The target is a ubiquitin-like domain-containing protein from an animal, and the sequence used here may be just one domain of it. The binding site combines helical residues (K26, M27, I30, F31), strand residues (K42, P43, T44, I70) and loop residues (R32, Y57, S58, V72).

Target sequence: MPKVKLHYTLEGDTSVIATLSANISKMEFIFRGLPGAPENYKPTKLETADGSPITDYSLPPPDTVYVVGIKV

The binder is a 125-residue nanobody, whose three variable loops are called CDR1, CDR2 and CDR3.

Starting sequence: QVQLVESGGGSVQAGGSLRLSCVASGDTFSIEAMGWFRQAPGKEREGVAALIVKSGNTYYADSVKGRFTVSLDNAKNTVYLQMNSLKPEDTALYYCAANANVPYRSGIRVFETYWGQGTQVTVSA

Backbone model:
Amino acid sequence: MPKVKLHYTLEGDTSVIATLSANISKMEFIFRGLPGAPENYKPTKLETADGSPITDYSLPPPDTVYVVGIKV
Amino acid sequence: QVQLVESGGGSVQAGGSLRLSCVASGDTFSIEAMGWFRQAPGKEREGVAALIVKSGNTYYADSVKGRFTVSLDNAKNTVYLQMNSLKPEDTALYYCAANANVPYRSGIRVFETYWGQGTQVTVSA
């Protein structure tokens, strides 16, 4: 089960507001079961560390994932 | 919003078969993935099977490969889990799950994960 570093950010902002490393199964990644999300937060997209979009969630997650979202 | 309703759970002897159904309603066009998770008492919830709506590609936990089949009837917005060669270790509460990319505000879409209430599967030796 791959260990993934998750950085949580906000749309239009490069600042990381939360970070967590976790083991994320392929099945959890397909359903975007992402632990450690901030409160009142909805993800809008996932990106690699270099800012490339992640659009195929059936592939193994990269070692580092940026979760981009909005505060609700 | 998406609602998920499971059915088809029950009790069977080891070696038996069951078919679970999960009907999705509401904003079903936004659903990108559907599947099944399970949780046995005292254990963490685990993914069982997933289906990607657009491609039809399927994925399974190693413990169920070759025994379980996930499928989708798009016309009925229903995902199925055919469970064959059942073992006592398959005993759990089975949850239907969906991940959707739904409109939230003007010009903004968000990921949402929806869960059913669960259907019990009990496999006796």
């Amino acid at each position: 089960m791959p260990k993934v570093k998750l950085h949580y950010t906000l749309e239009g902002d490069t600042s990381v507001i939360a970070t967590l490393s976790a083991n994320i199964s392929k099945m959890e990644f397909i359903f975007r079961g992402l632990p450690g999300a901030p409160e009142n937060y909805k993800p809008t997209k996932l990106e690699t560390a270099d800012g490339s979009p992640i659009t195929d969630y059936s592939l193994p997650p990269p070692d580092t994932v940026y979760v981009v979202g909005i505060k609700v | 919003q998406v609602q998920l309703v499971e059915s088809g759970g029950g009790s069977v002897q080891a070696g038996g078969s069951l078919r679970l159904s999960c009907v999705a309603s509401g904003d079903t066009f936004s659903i990108e993935a559907m599947g099944w998770f399970r949780q046995a008492p005292g254990k963490e919830r685990e993914g069982v099977a997933a289906l990607i709506v657009k491609s039809g590609n399927t994925y399974y936990a190693d413990s169920v490969k070759g025994r379980f089949t996930v499928s989708l009837d798009n016309a009925k917005n229903t995902v199925y889990l055919q469970m064959n060669s059942l073992k006592p270790e398959d005993t759990a509460l089975y949850y239907c799950a969906a991940n959707a990319n739904v409109p939230y505000r003007s010009g903004i879409r968000v990921f949402e994960t929806y869960w059913g209430q669960g259907t019990q599967v009990t496999v006796s030796a």

Both chains are numbered sequentially, without an antibody numbering scheme. All structures here are computer models, and all binding effects are predicted from them rather than measured. Each design mutates the running best, beginning with the starting nanobody, and is compared with it.

## Design 1: CDR3 position 99

The binder's N99 rests against the target's F31 and hydrogen-bonds to both the F31 backbone and R32. Is N99→K predicted to compromise binding?

Result: No, it strengthens predicted binding and becomes the running best. Lysine keeps the backbone hydrogen bond and lies along the target's F31 and R32. Its long carbon chain may suit that surface, but the contacts don't fully explain the gain, since the binder's A33 and A50 lose touch with F31.

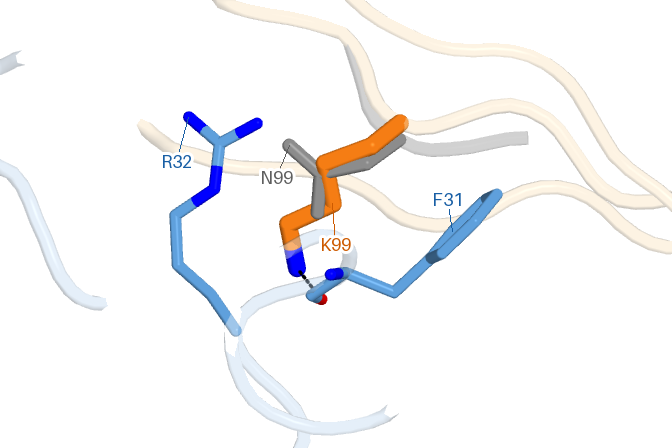
N99→K beside the target's F31 and R32, with the old side chain in gray, the new one in orange and target residues in blue. Dashes in these pictures mark polar contacts in a single prediction; a bond that most other predictions lack is treated as absent in the text.

## Design 2: CDR1 position 32

The binder's E32 forms a salt bridge, a pairing of opposite charges, with the target's R32. Would E32→Q tighten or loosen the modelled grip?

Result: Loosen it, by a lot, so the mutation is dropped. Glutamine finds no lasting partner on the target. It is about the size of glutamate but neutral, which points to the missing negative charge as the likely cause.

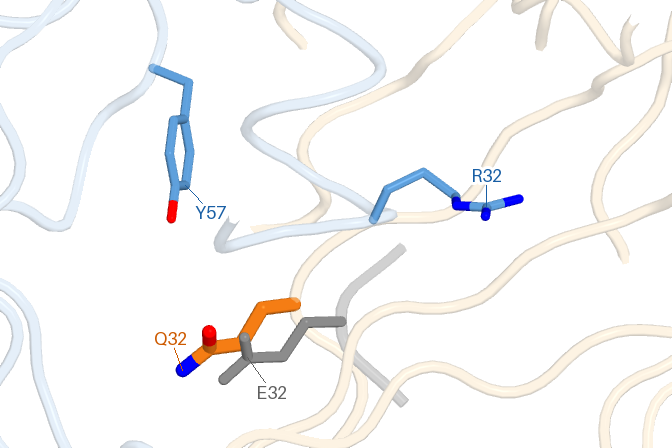
E32→Q with the target's R32 and Y57.

## Design 3: CDR2 position 52

The binder's I52 only grazes the target's I30. Is the target predicted to be bound less tightly after I52→M?

Result: Yes, less tightly, and the running best stands. Methionine reaches the target's D56, Y57 and S58, but the binder's A50 and Y59 lose contact with I30, and its E32 loses the salt bridge. The longer side chain may gain its new contacts by shifting the nanobody away from more useful ones.

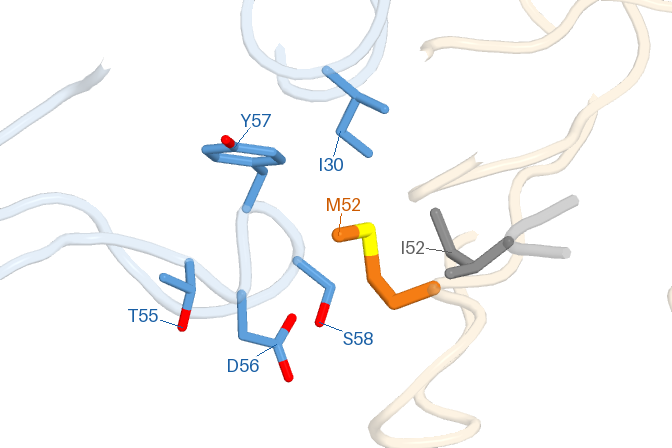
I52→M with the target's I30, D56, Y57 and S58.

## Design 4: CDR3 position 112

The binder's E112 makes a salt bridge with the target's K42. Is the E112→K version a better predicted binder than the running best?

Result: No, it is predicted to be far poorer, and is set aside. The new lysine makes no consistent contact with the target. Reversing the charge removes an attraction and probably adds repulsion from K42.

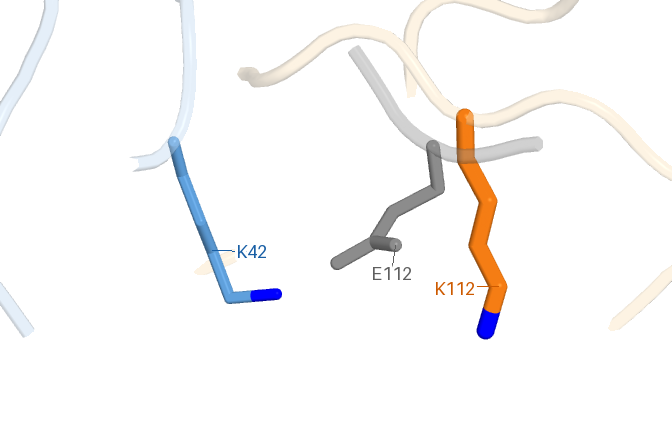
E112→K with the target's K42.

## Design 5: CDR1 position 32

E32→D shortens the acidic side chain that pairs with the target's R32. Does it compromise binding in the model?

Result: No, predicted binding is about the same, so the running best keeps E32. Aspartate still forms the salt bridge. Set beside the glutamine result, this suggests that charge matters more here than length.

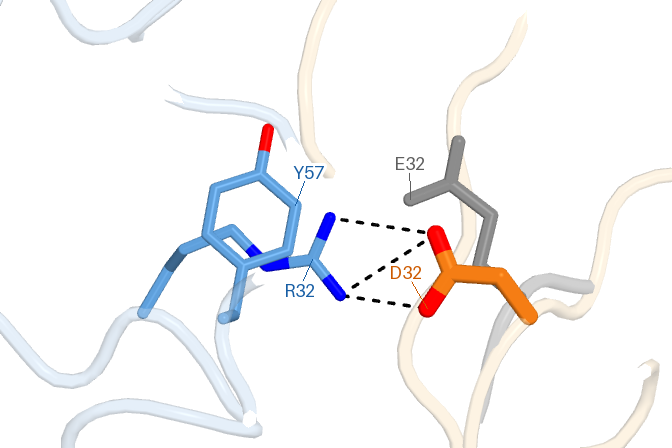
E32→D with the target's R32 and Y57.

## Design 6: positions 52, 99 and 111

This design combines I52→L + K99→G + F111→W. In CDR2, I52 brushes the target's I30. In CDR3, K99 contacts the target's F31 and R32, while F111 lies against R32 and the stretch from P43 to L46, sharing a backbone hydrogen bond with P43. Would the trio tighten or loosen the predicted grip?

Result: Tighten it, according to the model, and all three mutations enter the running best. L52 nestles against the target's I30, Y57 and S58, while G99 makes only glancing contact with F31. W111 gives up the target's T44 to L46 but keeps R32 and P43, and now both touches F31 and hydrogen-bonds to its backbone.

Tryptophan has a ring NH that phenylalanine lacks, and glycine may leave room for the larger ring, letting it take over the role of K99. That is a plausible reading, but no single mutation can claim the credit.

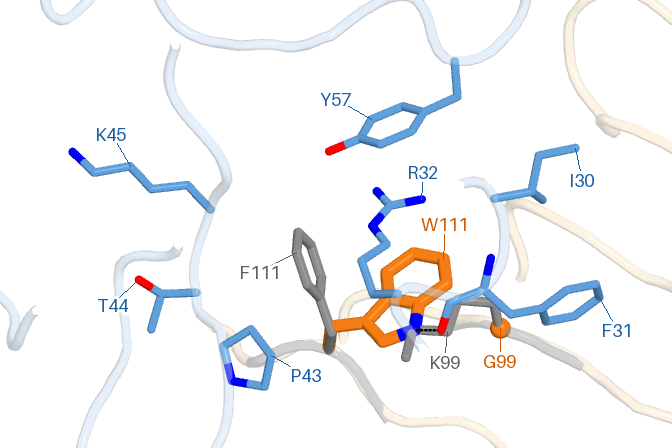
F111→W + K99→G with target residues including F31, R32 and P43.

## Design 7: CDR3 position 108

The binder's I108 lightly touches the target's T44 and I70. Will the modelled target be held less tightly after I108→T?

Result: Yes, the predicted hold is weaker, so I108 stays. Threonine makes the same faint contacts, but the binder's E32 loses its salt bridge and W111 no longer nestles against the target's P43. The larger, greasier isoleucine may help support the shape of CDR3.

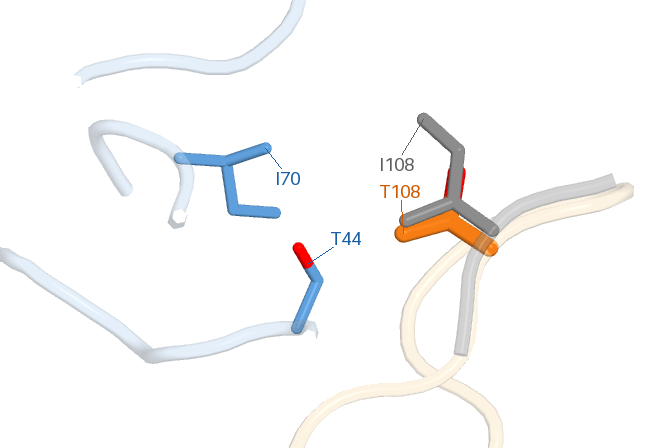
I108→T with the target's T44 and I70.

## Design 8: CDR3 position 113

The binder's T113 hydrogen-bonds to the backbone of the target's F31. Does T113→H make a better predicted binder than the running best?

Result: No, a much poorer one in the model, and it is discarded. Histidine loses the hydrogen bond and merely skims the target's F31, R32 and G33. Threonine's short reach probably puts its hydroxyl in just the right place, a geometry the bulkier ring cannot match.

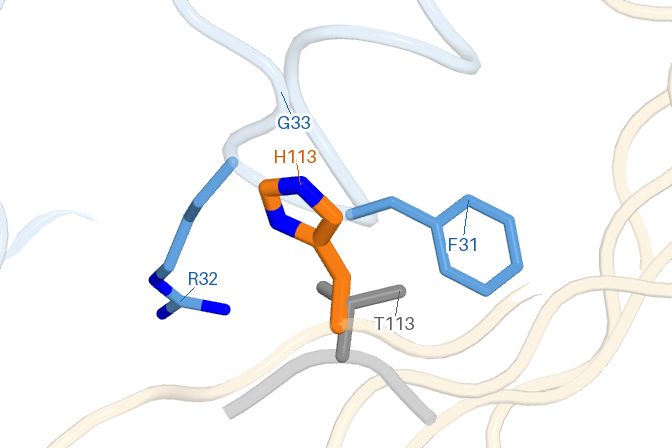
T113→H with the target's F31, R32 and G33.

## Design 9: CDR1 position 29

The binder's F29 has no regular contact with the target. Is F29→S expected to compromise binding?

Result: No, predicted binding is intact but no better, so F29 remains. Serine stays clear of the target too, which likely explains why so big a change in size matters so little.

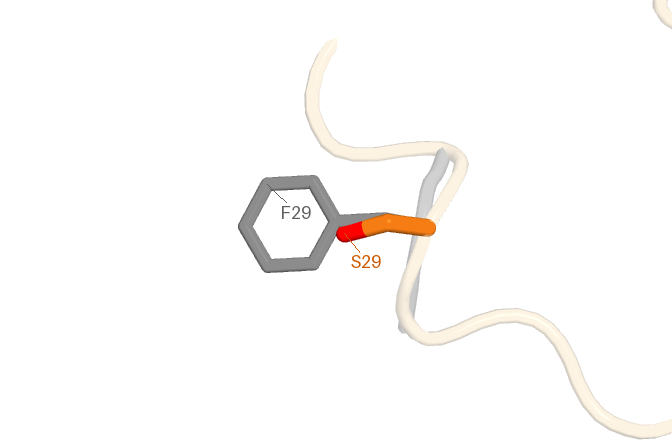
F29→S, with no target residue close enough to be drawn.

## Design 10: CDR3 position 104

The binder's Y104 sits against the target's I70 and V72. Would Y104→F tighten or loosen the computed grip?

Result: Neither, likely, and the running best is unchanged. Phenylalanine keeps those contacts and also touches the target's K42. An aromatic ring suits this hydrophobic patch, and tyrosine's hydroxyl appears to add little.

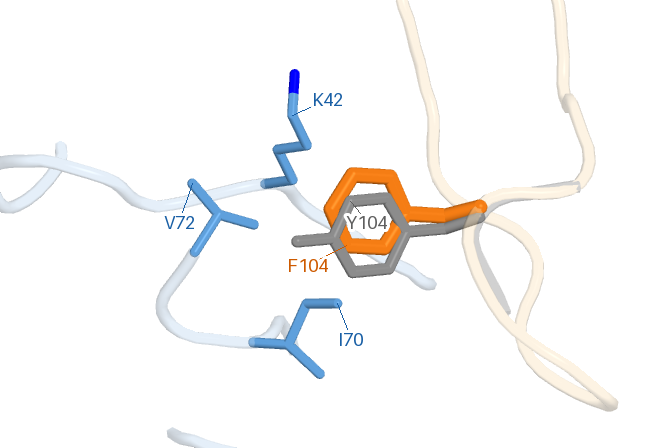
Y104→F with the target's K42, I70 and V72.

## Design 11: CDR1 position 32

E32→D is now made in the binder carrying L52, G99 and W111, where E32 still pairs with the target's R32. Is the target predicted to be bound less tightly?

Result: No, about equally tightly in the model, and E32 is retained. This time aspartate makes no persistent target contact, so the salt bridge is lost at no clear cost. Perhaps a negative charge near R32 is enough, even without a fixed pairing.

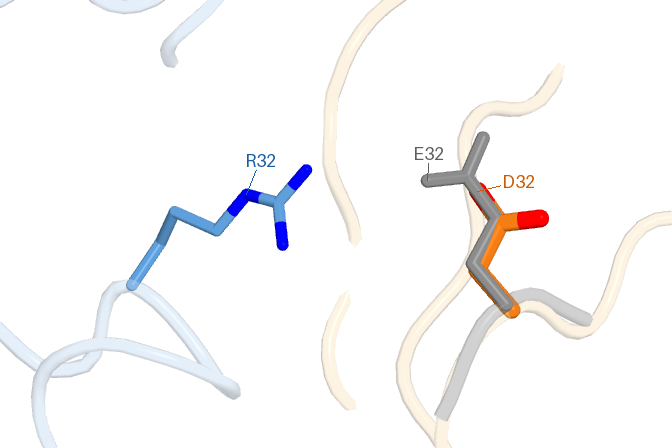
E32→D with the target's R32.

## Design 12: positions 33, 52 and 104

A33→P + L52→Y + Y104→W changes all three loops. The binder's A33 touches the target's F31, L52 meets I30, Y57 and S58, and Y104 covers I70 and V72. Is this version predicted to bind better than the running best?

Result: No, it is the poorer predicted binder, and none of the three is kept. P33 adds contact with the target's I30 and W104 with K42, but Y52 retains only I30. The binder's E32 salt bridge and the W111 side-chain contact with P43 also disappear. The added bulk may alter how the nanobody sits, though the blame cannot be pinned on one mutation.

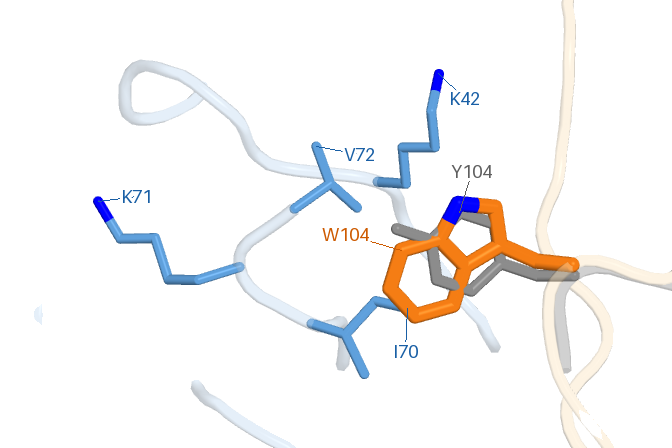
Y104→W with the target's K42, I70, K71 and V72.

## Design 13: CDR2 position 57

The binder's N57 just reaches the target's S58. Does N57→Y compromise predicted binding?

Result: It doesn't; it strengthens it in the model, giving a new running best. The tyrosine settles against the target's S58. The binder's F37 also gains contact with M27, and A50 with I30 and F31, although Y59 loses I30. The broad ring probably covers this edge of the site better than asparagine does.

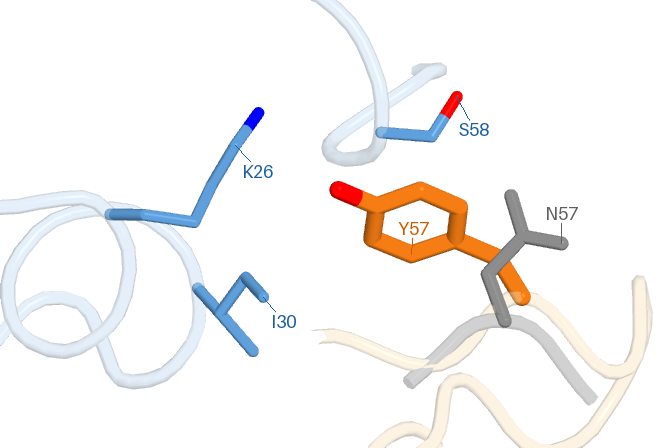
The binder's N57→Y with the target's K26, I30 and S58.

## Design 14: CDR3 position 98

The binder's A98 makes only slight contact with the target's F31. Would A98→L tighten or loosen the expected grip?

Result: Probably neither, so A98 stays. Leucine is just as marginal a neighbour of F31, which suggests its extra bulk is not aimed at the target.

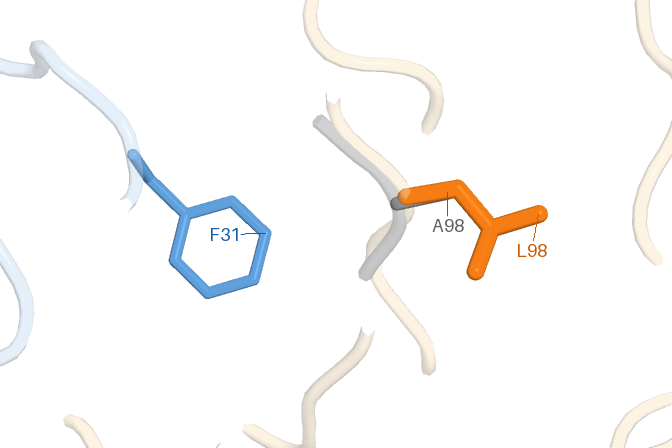
A98→L with the target's F31.

## Design 15: positions 102, 111 and 112

V102→I + W111→G + E112→I falls entirely within CDR3. V102 does not engage the target, W111 contacts its F31, R32 and P43, and E112 pairs with its K42. Will the target be bound less tightly in the model?

Result: Yes, predicted binding is far weaker, and the set is rejected. Neither isoleucine makes a stable target contact, and G111 keeps only the backbone hydrogen bond to P43. Losing the ring and the salt bridge probably drives the drop, though their shares cannot be separated.

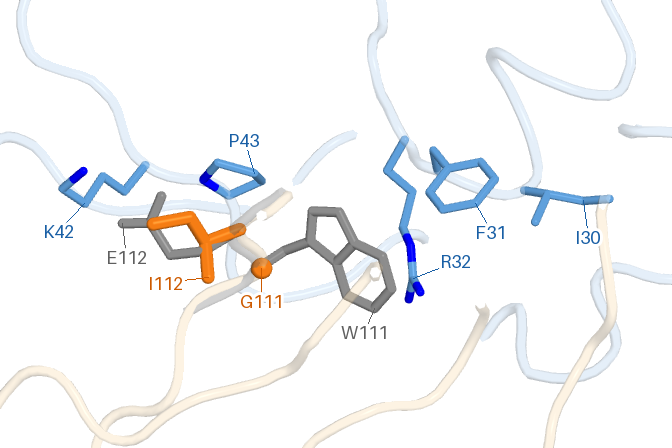
W111→G + E112→I with the target's I30, F31, R32, K42 and P43.

## Design 16: CDR2 position 59

The binder's Y59 leans against the target's K26 and M27. Is the Y59→F version a better predicted binder?

Result: No, the two are predicted to be on par, and Y59 is kept. Phenylalanine makes the same contacts. Tyrosine's hydrogen bond to the target's S58 was already lost in design 6, so the ring seems to be doing the work.

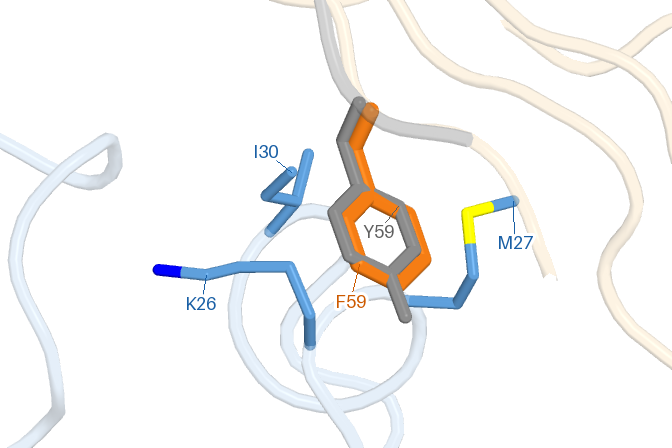
Y59→F with the target's K26, M27 and I30.

## What this target wants from a binder

The best overall is design 13, which differs from the start by I52→L + N57→Y + N99→G + F111→W. It is predicted to bind far better than the starting nanobody, and its interface is modelled with confidence.

Final sequence: QVQLVESGGGSVQAGGSLRLSCVASGDTFSIEAMGWFRQAPGKEREGVAALLVKSGYTYYADSVKGRFTVSLDNAKNTVYLQMNSLKPEDTALYYCAAGANVPYRSGIRVWETYWGQGTQVTVSA

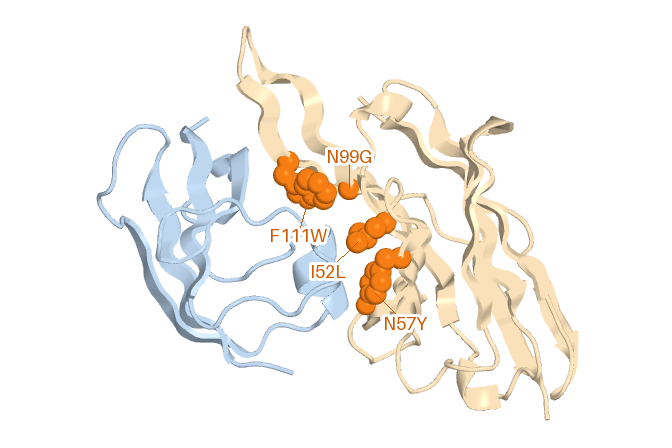
The final complex, with the target in pale blue, the binder in pale orange and the side chains that differ from the start as orange spheres.

The predictions favor a hydrophobic cradle for the target's M27, I30 and F31, built from the binder's A33, F37, A50, L52 and A97. They also favor hydrogen bonds to the F31 backbone from the binder's T113 and W111, the latter arriving together with glycine at 99 and leucine at 52.

The target's R32 and K42 call for acidic partners: glutamate or aspartate at binder position 32, and glutamate at 112. Aromatic rings suit the edges, with tyrosine at binder position 57 and either tyrosine or phenylalanine at 59 and 104.

The predictions argue against removing or reversing those negative charges, and against histidine at 113, threonine at 108 or methionine at 52. Extra contacts from one side chain are no guarantee of better predicted binding, so check what each mutation does to the rest of the interface.